The target is a HEPN domain-containing protein from Treponema, possibly a single domain of it: MKNEIDVKEWVRYADMDFLAANHLNEIQYPKPLEIICYHCQQAAEKMLKALIIAYDGELQKTHDLGLLTDELSEFVTFSENILNSVDALTPYGVKIRYPQELNIEESHVAKAISDMKTVYDFVKNKMEELKLSPPVEELNKENSV

The starting design is a minibinder of 94 residues: QTVTVDMPGEELVVVIKTIVINGEEITVDILAFKMPDDDDPDERYVNINVLLVQGGQAVAPPFFTEIEIDDDGQIIEVTVEAVNGNEVTITVTV

Here is the predicted structure of the unmutated complex.
Amino acid sequence: MKNEIDVKEWVRYADMDFLAANHLNEIQYPKPLEIICYHCQQAAEKMLKALIIAYDGELQKTHDLGLLTDELSEFVTFSENILNSVDALTPYGVKIRYPQELNIEESHVAKAISDMKTVYDFVKNKMEELKLSPPVEELNKENSV
Amino acid sequence: QTVTVDMPGEELVVVIKTIVINGEEITVDILAFKMPDDDDPDERYVNINVLLVQGGQAVAPPFFTEIEIDDDGQIIEVTVEAVNGNEVTITVTV
């Protein structure tokens, strides 16, 4: 593995954005709607980057989740559901300095959280498939629990 | 009017404190985390999110910044102004 930032490190960084989105969404009104959606996009971005590294791919400098899924398309098949979540999250990766242009409402935050979790579940499933395809050395990580 | 966040040895910290400024209670919700730059894993930055809440209402726009950090123990100071003109200074030791 030539360039590990470890898959687990990328997942750990994604988990920070995941926790941030959920923390900010759990505070009392008023919720920081734009910031929550930004963290949802960042969590998904980092999970997709983790998956690219898991397939020994090359990372591209981008916040466009569609470009990340294009890179992954030679390794995995994306369902329409996953691609819809990726497309919905992509606009939120823009710096939040101009959030009013997105007209973000609480329903968009709820959907962004759901879309973030959808990408998380997909990536975790694909990483488990990858562990089953390689030699049995990855089984030791499952036993460390 | 200063809220201190200590992060050395921590990658993510949540601090929620209620302070009194000019006779008014303000709840300060701080989420800070450190991560490497996307392009250069040797470059690191801290993400700082600050919400100021009073009586269940936001009293400032949500504050978000990313600041490059050179060393552990670096001190970062941010100031968030409430709509009534009160200021909260957040000091983050990374």
């Amino acid at each position: 593995m030539k360039n590990e930032i470890d898959v687990k490190e990328w997942v750990r960084y994604a988990d920070m954005d995941f926790l941030a989105a959920n923390h900010l969404n759990e505070i009392q009104y008023p919720k920081p709607l734009e910031i929550i959606c930004y963290h949802c996009q960042q969590a998904a971005e980092k999970m997709l980057k983790a998956l690219i590294i898991a397939y020994d791919g090359e990372l591209q400098k981008t916040h466009d989740l569609g470009l990340l899924t294009d890179e992954l398309s030679e390794f995995v098949t994306f369902s329409e559901n996953i691609l819809n979540s990726v497309d919905a999250l992509t606009p939120y990766g823009v710096k939040i300095r101009y959030p009013q242009e997105l007209n973000i409402e609480e329903s968009h935050v709820a959907k962004a959280i759901s879309d973030m979790k959808t990408v998380y579940d997909f990536v975790k499933n694909k990483m488990e498939e990858l562990k089953l395809s390689p030699p049995v050395e990855e089984l030791n990580k499952e036993n460390s629990v | 009017q200063t809220v201190t966040v200590d992060m050395p040895g921590e990658e993510l910290v949540v601090v929620i404190k209620t302070i009194v400024i000019n006779g008014e209670e303000i709840t300060v919700d701080i989420l800070a985390f450190k991560m490497p730059d996307d392009d250069d894993p040797d470059e690191r930055y801290v993400n700082i999110n600050v919400l100021l809440v009073q009586g269940g209402q936001a009293v400032a726009p949500p504050f978000f910044t990313e600041i490059e950090i050179d060393d552990d123990g670096q001190i970062i100071e941010v100031t968030v102004e409430a709509v009534n003109g009160n200021e909260v200074t957040i000091t983050v030791t990374v």

The site is mostly helical. On the target, R12, Y13, M16, L19, A20, H23 and L24 form a stretch that meets the binder's second and third strands. A loop carrying the target's P30 and P32 leads into a helix with I35, Y38 and H39, and farther along come the charged E45, K46, K49 and K61.

Every structure and binding effect described here is computed, not measured. Each variant is compared with the reference, the best design up to that point.

## L12W and D39Y

The binder's L12, on its second strand, rests against the target's M16 and L19, while its loop residue D39 touches the target's K61. If the binder carried L12W and D39Y, would its predicted binding get stronger?

No, it would stay about the same, so neither substitution is kept. W12 meets the same residues as leucine. Y39 lies against the target's K49, Q60 and K61, hydrogen bonding to K49 and to the backbone of Q60 and T62. Added contacts need not bring a net gain, perhaps because polar groups give up water to make them.

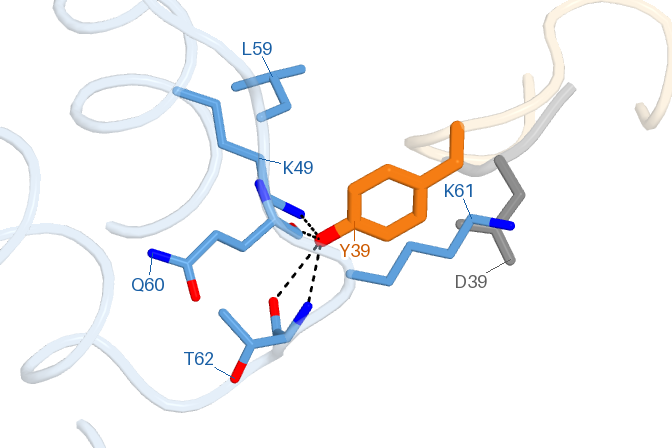
D39Y beside the target's K49, Q60, K61 and T62, with the old side chain in gray, the new one in orange and target residues in blue. In every panel, a dashed line is a polar contact in that particular model; the text follows the consensus of the predictions, so the two can differ.

## F64E

F64, on the binder's fifth strand, nestles against the target's I35, Y38 and I96. Relative to the reference, is the F64E variant predicted to be a tighter or a looser binder?

Far looser, and it is dropped. The variant cannot be placed reliably on the target, so its contacts are unknown. Replacing an aromatic ring with a carboxylate probably costs hydrophobic packing and puts a charge where it is hard to solvate.

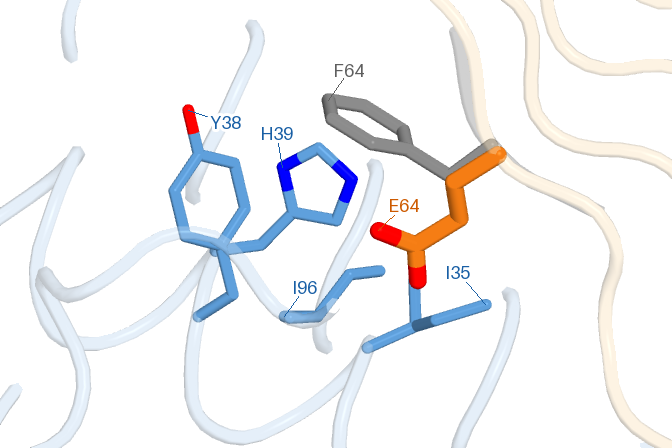
F64E, laid onto the earlier design's pose, with the target's I35, Y38, H39 and I96.

## K34L and N49P

The binder's K34, on the third strand, only grazes the target's M16. Its N49, on the fourth, hydrogen bonds to the target's H39. Does computed binding go up, go down or stay flat after K34L and N49P?

Down, and the starting design remains the reference. No trustworthy arrangement of the complex emerges. Proline is a plausible culprit, since it lacks both asparagine's amide and the backbone NH that a strand uses for pairing, but its effect cannot be separated from that of K34L.

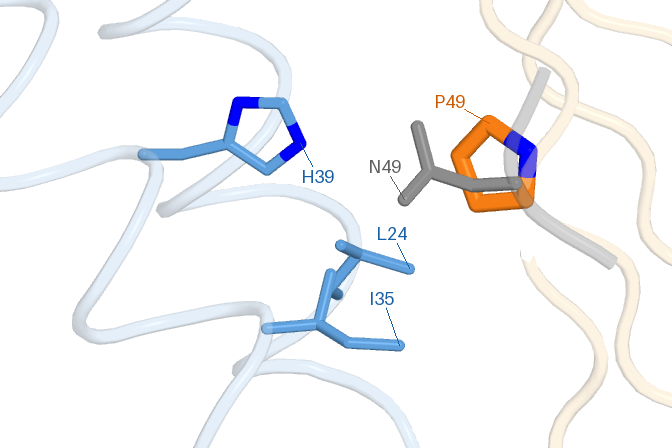
N49P with the target's L24, I35 and H39.

## L12K

The binder's L12 lies against the nonpolar side chains of the target's M16 and L19. What is the verdict on L12K?

Unfavourable, with weaker predicted binding, so leucine stays. Where this variant would sit is uncertain. Tryptophan was accommodated here alongside D39Y, which suggests that the trouble is lysine's charge on a greasy surface more than its length.

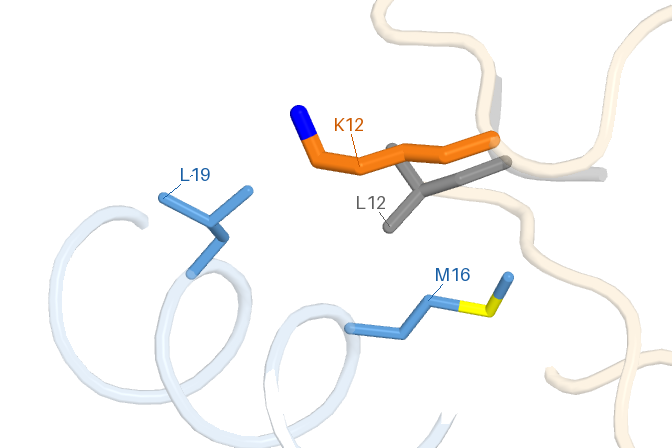
L12K with the target's M16 and L19.

## D38S, L51F, P62L and F63H

The binder's loop residue D38 forms a salt bridge with the target's K49 but also sits near the like-charged E45. The binder's L51 touches the target's L24, I27 and P32, its P62 touches P32, and its F63 brushes I35. How does a variant with D38S, L51F, P62L and F63H bind compared with the reference?

In the prediction, much as the reference does, and it is set aside. S38 hydrogen bonds to the target's Q42 and E45, and through its backbone to K49. F51 keeps leucine's partners, L62 adds the target's I35, and the binder's H63 makes no lasting contact. Meanwhile the binder's D39 bonds to the target's H63 but approaches E45, and F64 loses the target's Y38. Gains and losses may cancel.

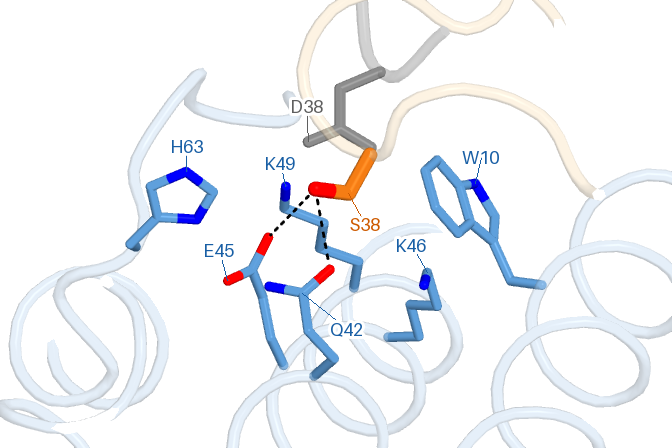
D38S with the target's W10, Q42, E45, K46, K49 and H63.

## D38T

The binder's D38 is attracted by the target's K49 and repelled by its E45. If the binder carried D38T alone, would its computed binding get stronger?

Yes, and this variant becomes the reference. T38 settles against the target's W10 and K46, and elsewhere the binder's V53 reaches the target's Y29. Removing the repulsion and adding a methyl group for packing appear to outweigh the lost salt bridge. Serine also removed the charge, but it lacks that methyl and came with other substitutions.

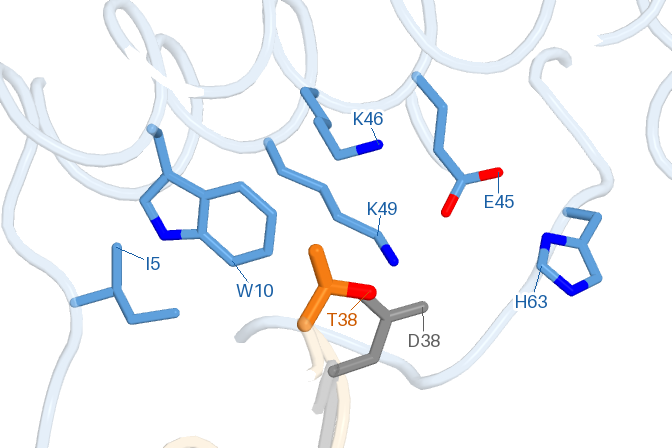
D38T with the target's W10, E45, K46 and K49.

## N49L

In the new reference, the binder's N49 makes only glancing contact with the target's L24, I35 and H39. Is the N49L variant expected to be a tighter or a looser binder?

Looser, so asparagine stays. Leucine gets no closer to those residues, and contacts disappear between the binder's T38, P41 and F64 and the target's K46, I5 and I35, respectively. The local contacts do not explain the loss, though neither leucine nor proline can offer the hydrogen bond to H39 seen in the starting design.

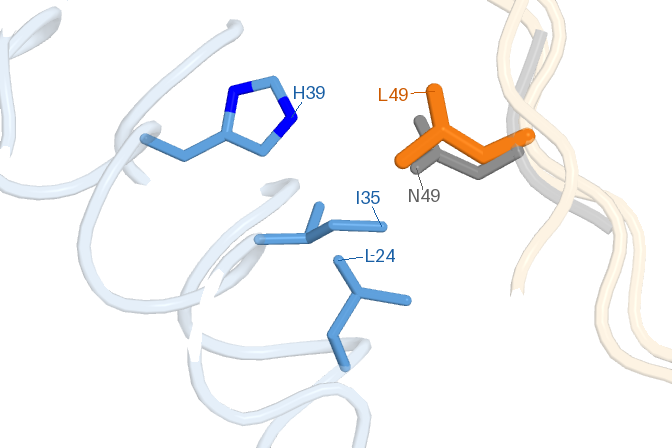
N49L with the target's L24, I35 and H39.

## L31I

L31, on the binder's third strand, sits against the target's A20 and H23. Is predicted binding up, down or flat after L31I?

Up, and L31I joins D38T in the reference. Isoleucine keeps those partners and adds the target's L24, while the binder's D29 and L51 gain packing against H23 and L24, respectively. Branching at the beta carbon suits a strand and probably fits this helical surface more closely.

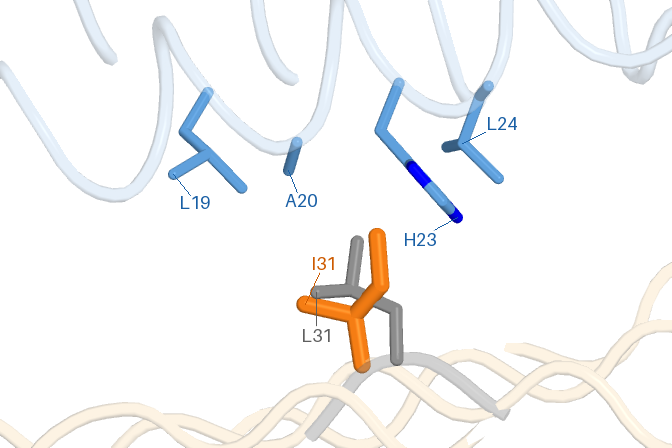
L31I with the target's L19, A20, H23 and L24.

## E10D, L12M, M35T and A58F

The binder's E10 has no consistent partner, and its L12 touches the target's M16 and L19. Its M35 lies against the target's Y13, M16 and K46, and its A58 skims Y29 and P30. What is the verdict on E10D, L12M, M35T and A58F together?

Favourable: modelled binding improves, and all four are carried forward. D10 forms a salt bridge and a backbone hydrogen bond with the target's R12, as the binder's E11 lets go of R12 and M16. M12 touches the target's L19 and A20, T35 hydrogen bonds to K46, and F58 spreads over P30, K31 and P32. The binder's T38 and E66 also gain polar links to the target's E45 and K95, respectively. Aromatic rings pack well against proline, but no one substitution can claim the gain.

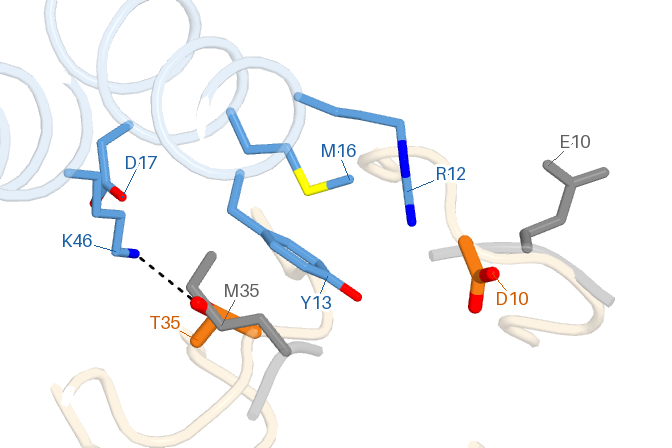
M35T and E10D with the target's R12, Y13, M16, D17 and K46.

## P36I

The binder's loop residue P36 touches the target's I5 and Y13. How does the P36I variant bind compared with the reference?

It is predicted to bind more tightly and takes over as the reference. I36 lies against the target's W10 and Y13, and the binder's P41 now meets W10 too, although L51 loses the target's L24. A larger hydrophobic side chain probably covers these aromatic rings better.

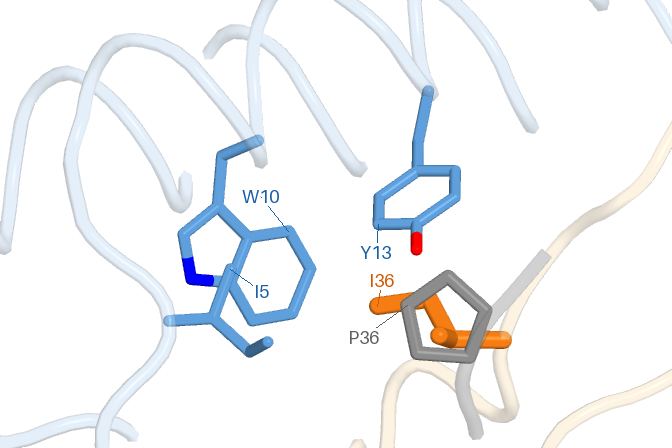
P36I with the target's I5, W10 and Y13.

## T91K

T91, on the binder's seventh strand, has no regular contact with the target. If the binder carried T91K, would its predicted binding get stronger?

No, it would be about the same, and the substitution is not kept. Lysine finds no partner either, as one would expect away from the interface.

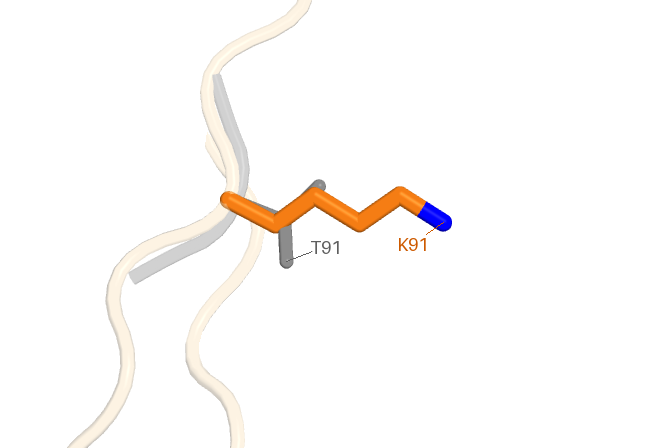
T91K, with no target residue near enough to be drawn.

## P41V and L51V

The binder's loop residue P41 touches the target's I5 and W10, and its L51, on the fourth strand, now touches Y29 and P32. With P41V and L51V, is the variant a tighter or a looser binder in the model?

Tighter, and both enter the reference. V41 retains the target's W10, and V51 meets Q28 and P32. The binder's M12 moves from the target's A20 to M16, and its I16 and D29 gain packing against H23, though hydrogen bonds to the target's Y29 and K49 are lost. The valines may let the sheet sit more snugly, but their separate contributions are unknown.

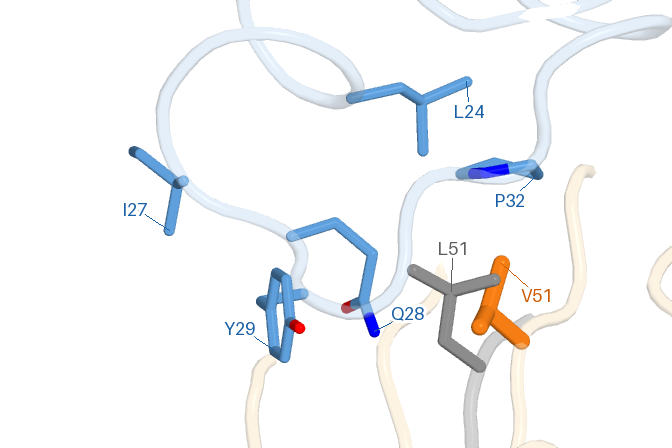
L51V with the target's L24, I27, Q28, Y29 and P32.

## F58M

The binder's F58 covers the target's loop at P30, K31 and P32. Does computed binding rise, fall or stay flat after F58M?

It falls, so phenylalanine stays. Methionine touches the same residues, but a flexible chain may match the prolines less well than a flat ring. Contacts also change elsewhere: the binder's I16 and D39 lose the target's H23 and H63, respectively, while T38 gains hydrogen bonds to K49.

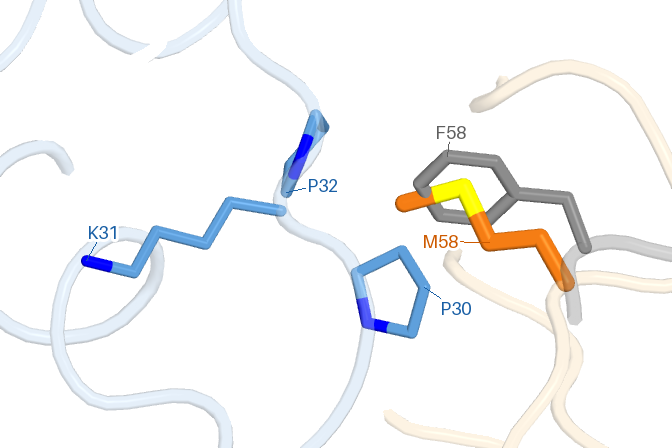
F58M with the target's P30, K31 and P32.

## V41A

The binder's V41 leans on the target's W10. What is the verdict on V41A?

Strongly unfavourable: predicted binding is much weaker, and valine stays. Alanine loses W10 and only brushes the target's K61. The whole binder repositions, with M12 leaving the target's M16 and L19 for H23. Proline and valine both reached W10, so this position seems to need more nonpolar bulk than a methyl group supplies.

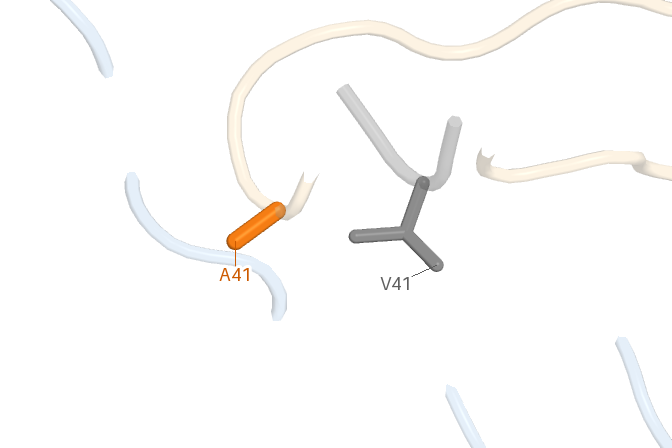
V41A, with the old binder laid onto the new pose and no target residue near enough to be drawn.

## D29S

D29, on the binder's third strand, hydrogen bonds to the target's H23 and lies against both H23 and Q28. How does the D29S variant bind compared with the reference?

Its computed binding is about equal, and the reference is unchanged. Serine hydrogen bonds to the target's Q28 instead. Elsewhere the binder's T38 gains the target's K49, while I16 loses H23 and F58 loses P32. One polar contact apparently can stand in for another here.

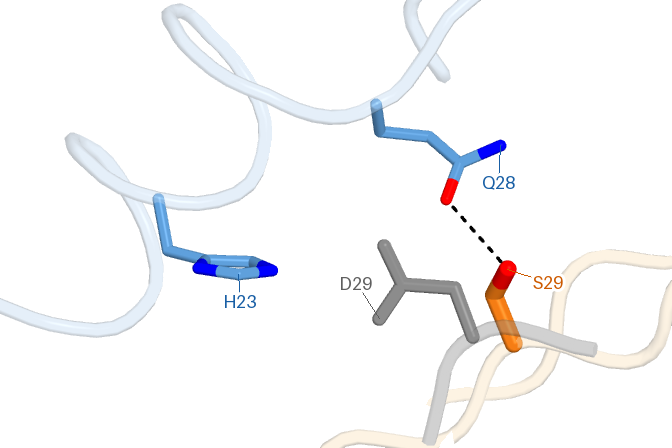
D29S with the target's H23 and Q28.

## F33L, E43Y, G56P and F58L

The binder's F33, on the third strand, touches the target's M16, D17 and H39. Its E43 has no steady partner, its G56 grazes the target's Y29 and P30, and its F58 covers P30, K31 and P32. With F33L, E43Y, G56P and F58L, would predicted binding get stronger?

No, it would weaken sharply, and none is kept. The binder shifts, bringing L33 onto the target's A20 and L24, while Y43 stays unengaged. P56 meets the target's Q28 and Y29, and L58 meets I27 and P30, both making backbone hydrogen bonds to that loop. The binder's D29 loses its bond to H23. Giving up the aromatic rings may unseat the binder, consistent with F58M, but the blame cannot be divided.

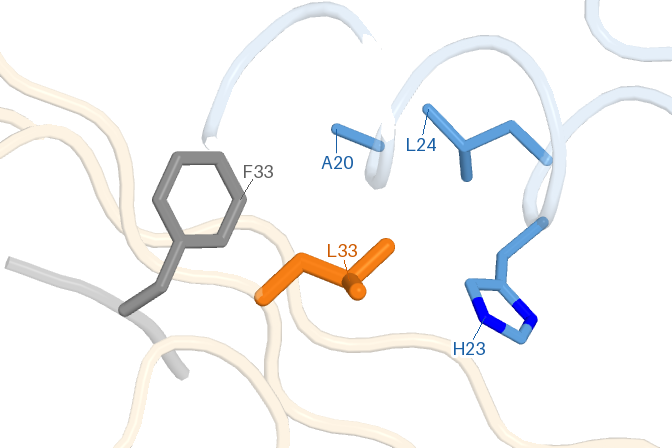
F33L, with the old binder laid onto the new pose, beside the target's A20, H23 and L24.

## What this target wants

The best design arises from the P41V and L51V variant and carries E10D, L12M, L31I, M35T, P36I, D38T, P41V, L51V and A58F. Its predicted binding is far stronger than that of the starting design, and its interface is modelled with confidence.

Its sequence is: QTVTVDMPGDEMVVVIKTIVINGEEITVDIIAFKTIDTDDVDERYVNINVVLVQGGQFVAPPFFTEIEIDDDGQIIEVTVEAVNGNEVTITVTV

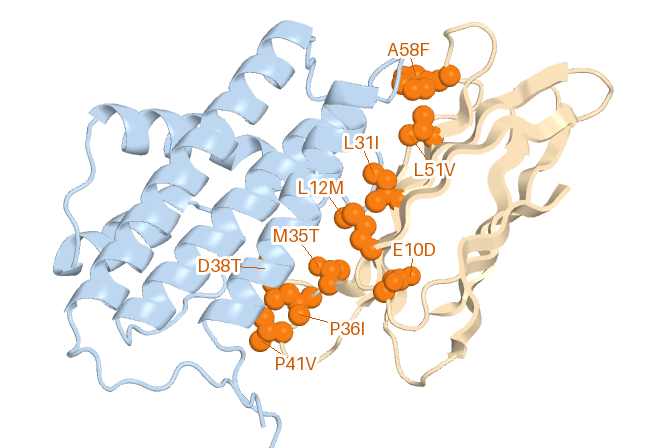
The final complex, with the target in pale blue, the binder in pale orange and the side chains that differ from the start as orange spheres.

The predictions favor hydrophobic coverage across the site. Around the target's W10 and Y13, they favor branched side chains at binder positions 36, 38 and 41, with threonine at 38 also hydrogen bonding to the target's E45. Along the target's M16 to L24, they favor a nonpolar residue at binder position 12 and isoleucine at 31. The binder's F58 suits the target's P30 to P32 loop, and F64 suits I35 and Y38. F33 and V51 add packing, though neither is tested alone.

Among polar positions, the predictions favor keeping the binder's N49 by the target's H39, while position 29 accepts aspartate or serine. The binder's T35 bonds to the target's K46, and its D37 and E66 pair with K95, but their individual worth is untested.

The predictions argue against lysine at binder position 12, glutamate at 64, aspartate at 38, leucine at 49, alanine at 41 and methionine at 58. Proline at 49 and leucine at 33 or 58 are also suspect, though each appears only alongside other substitutions.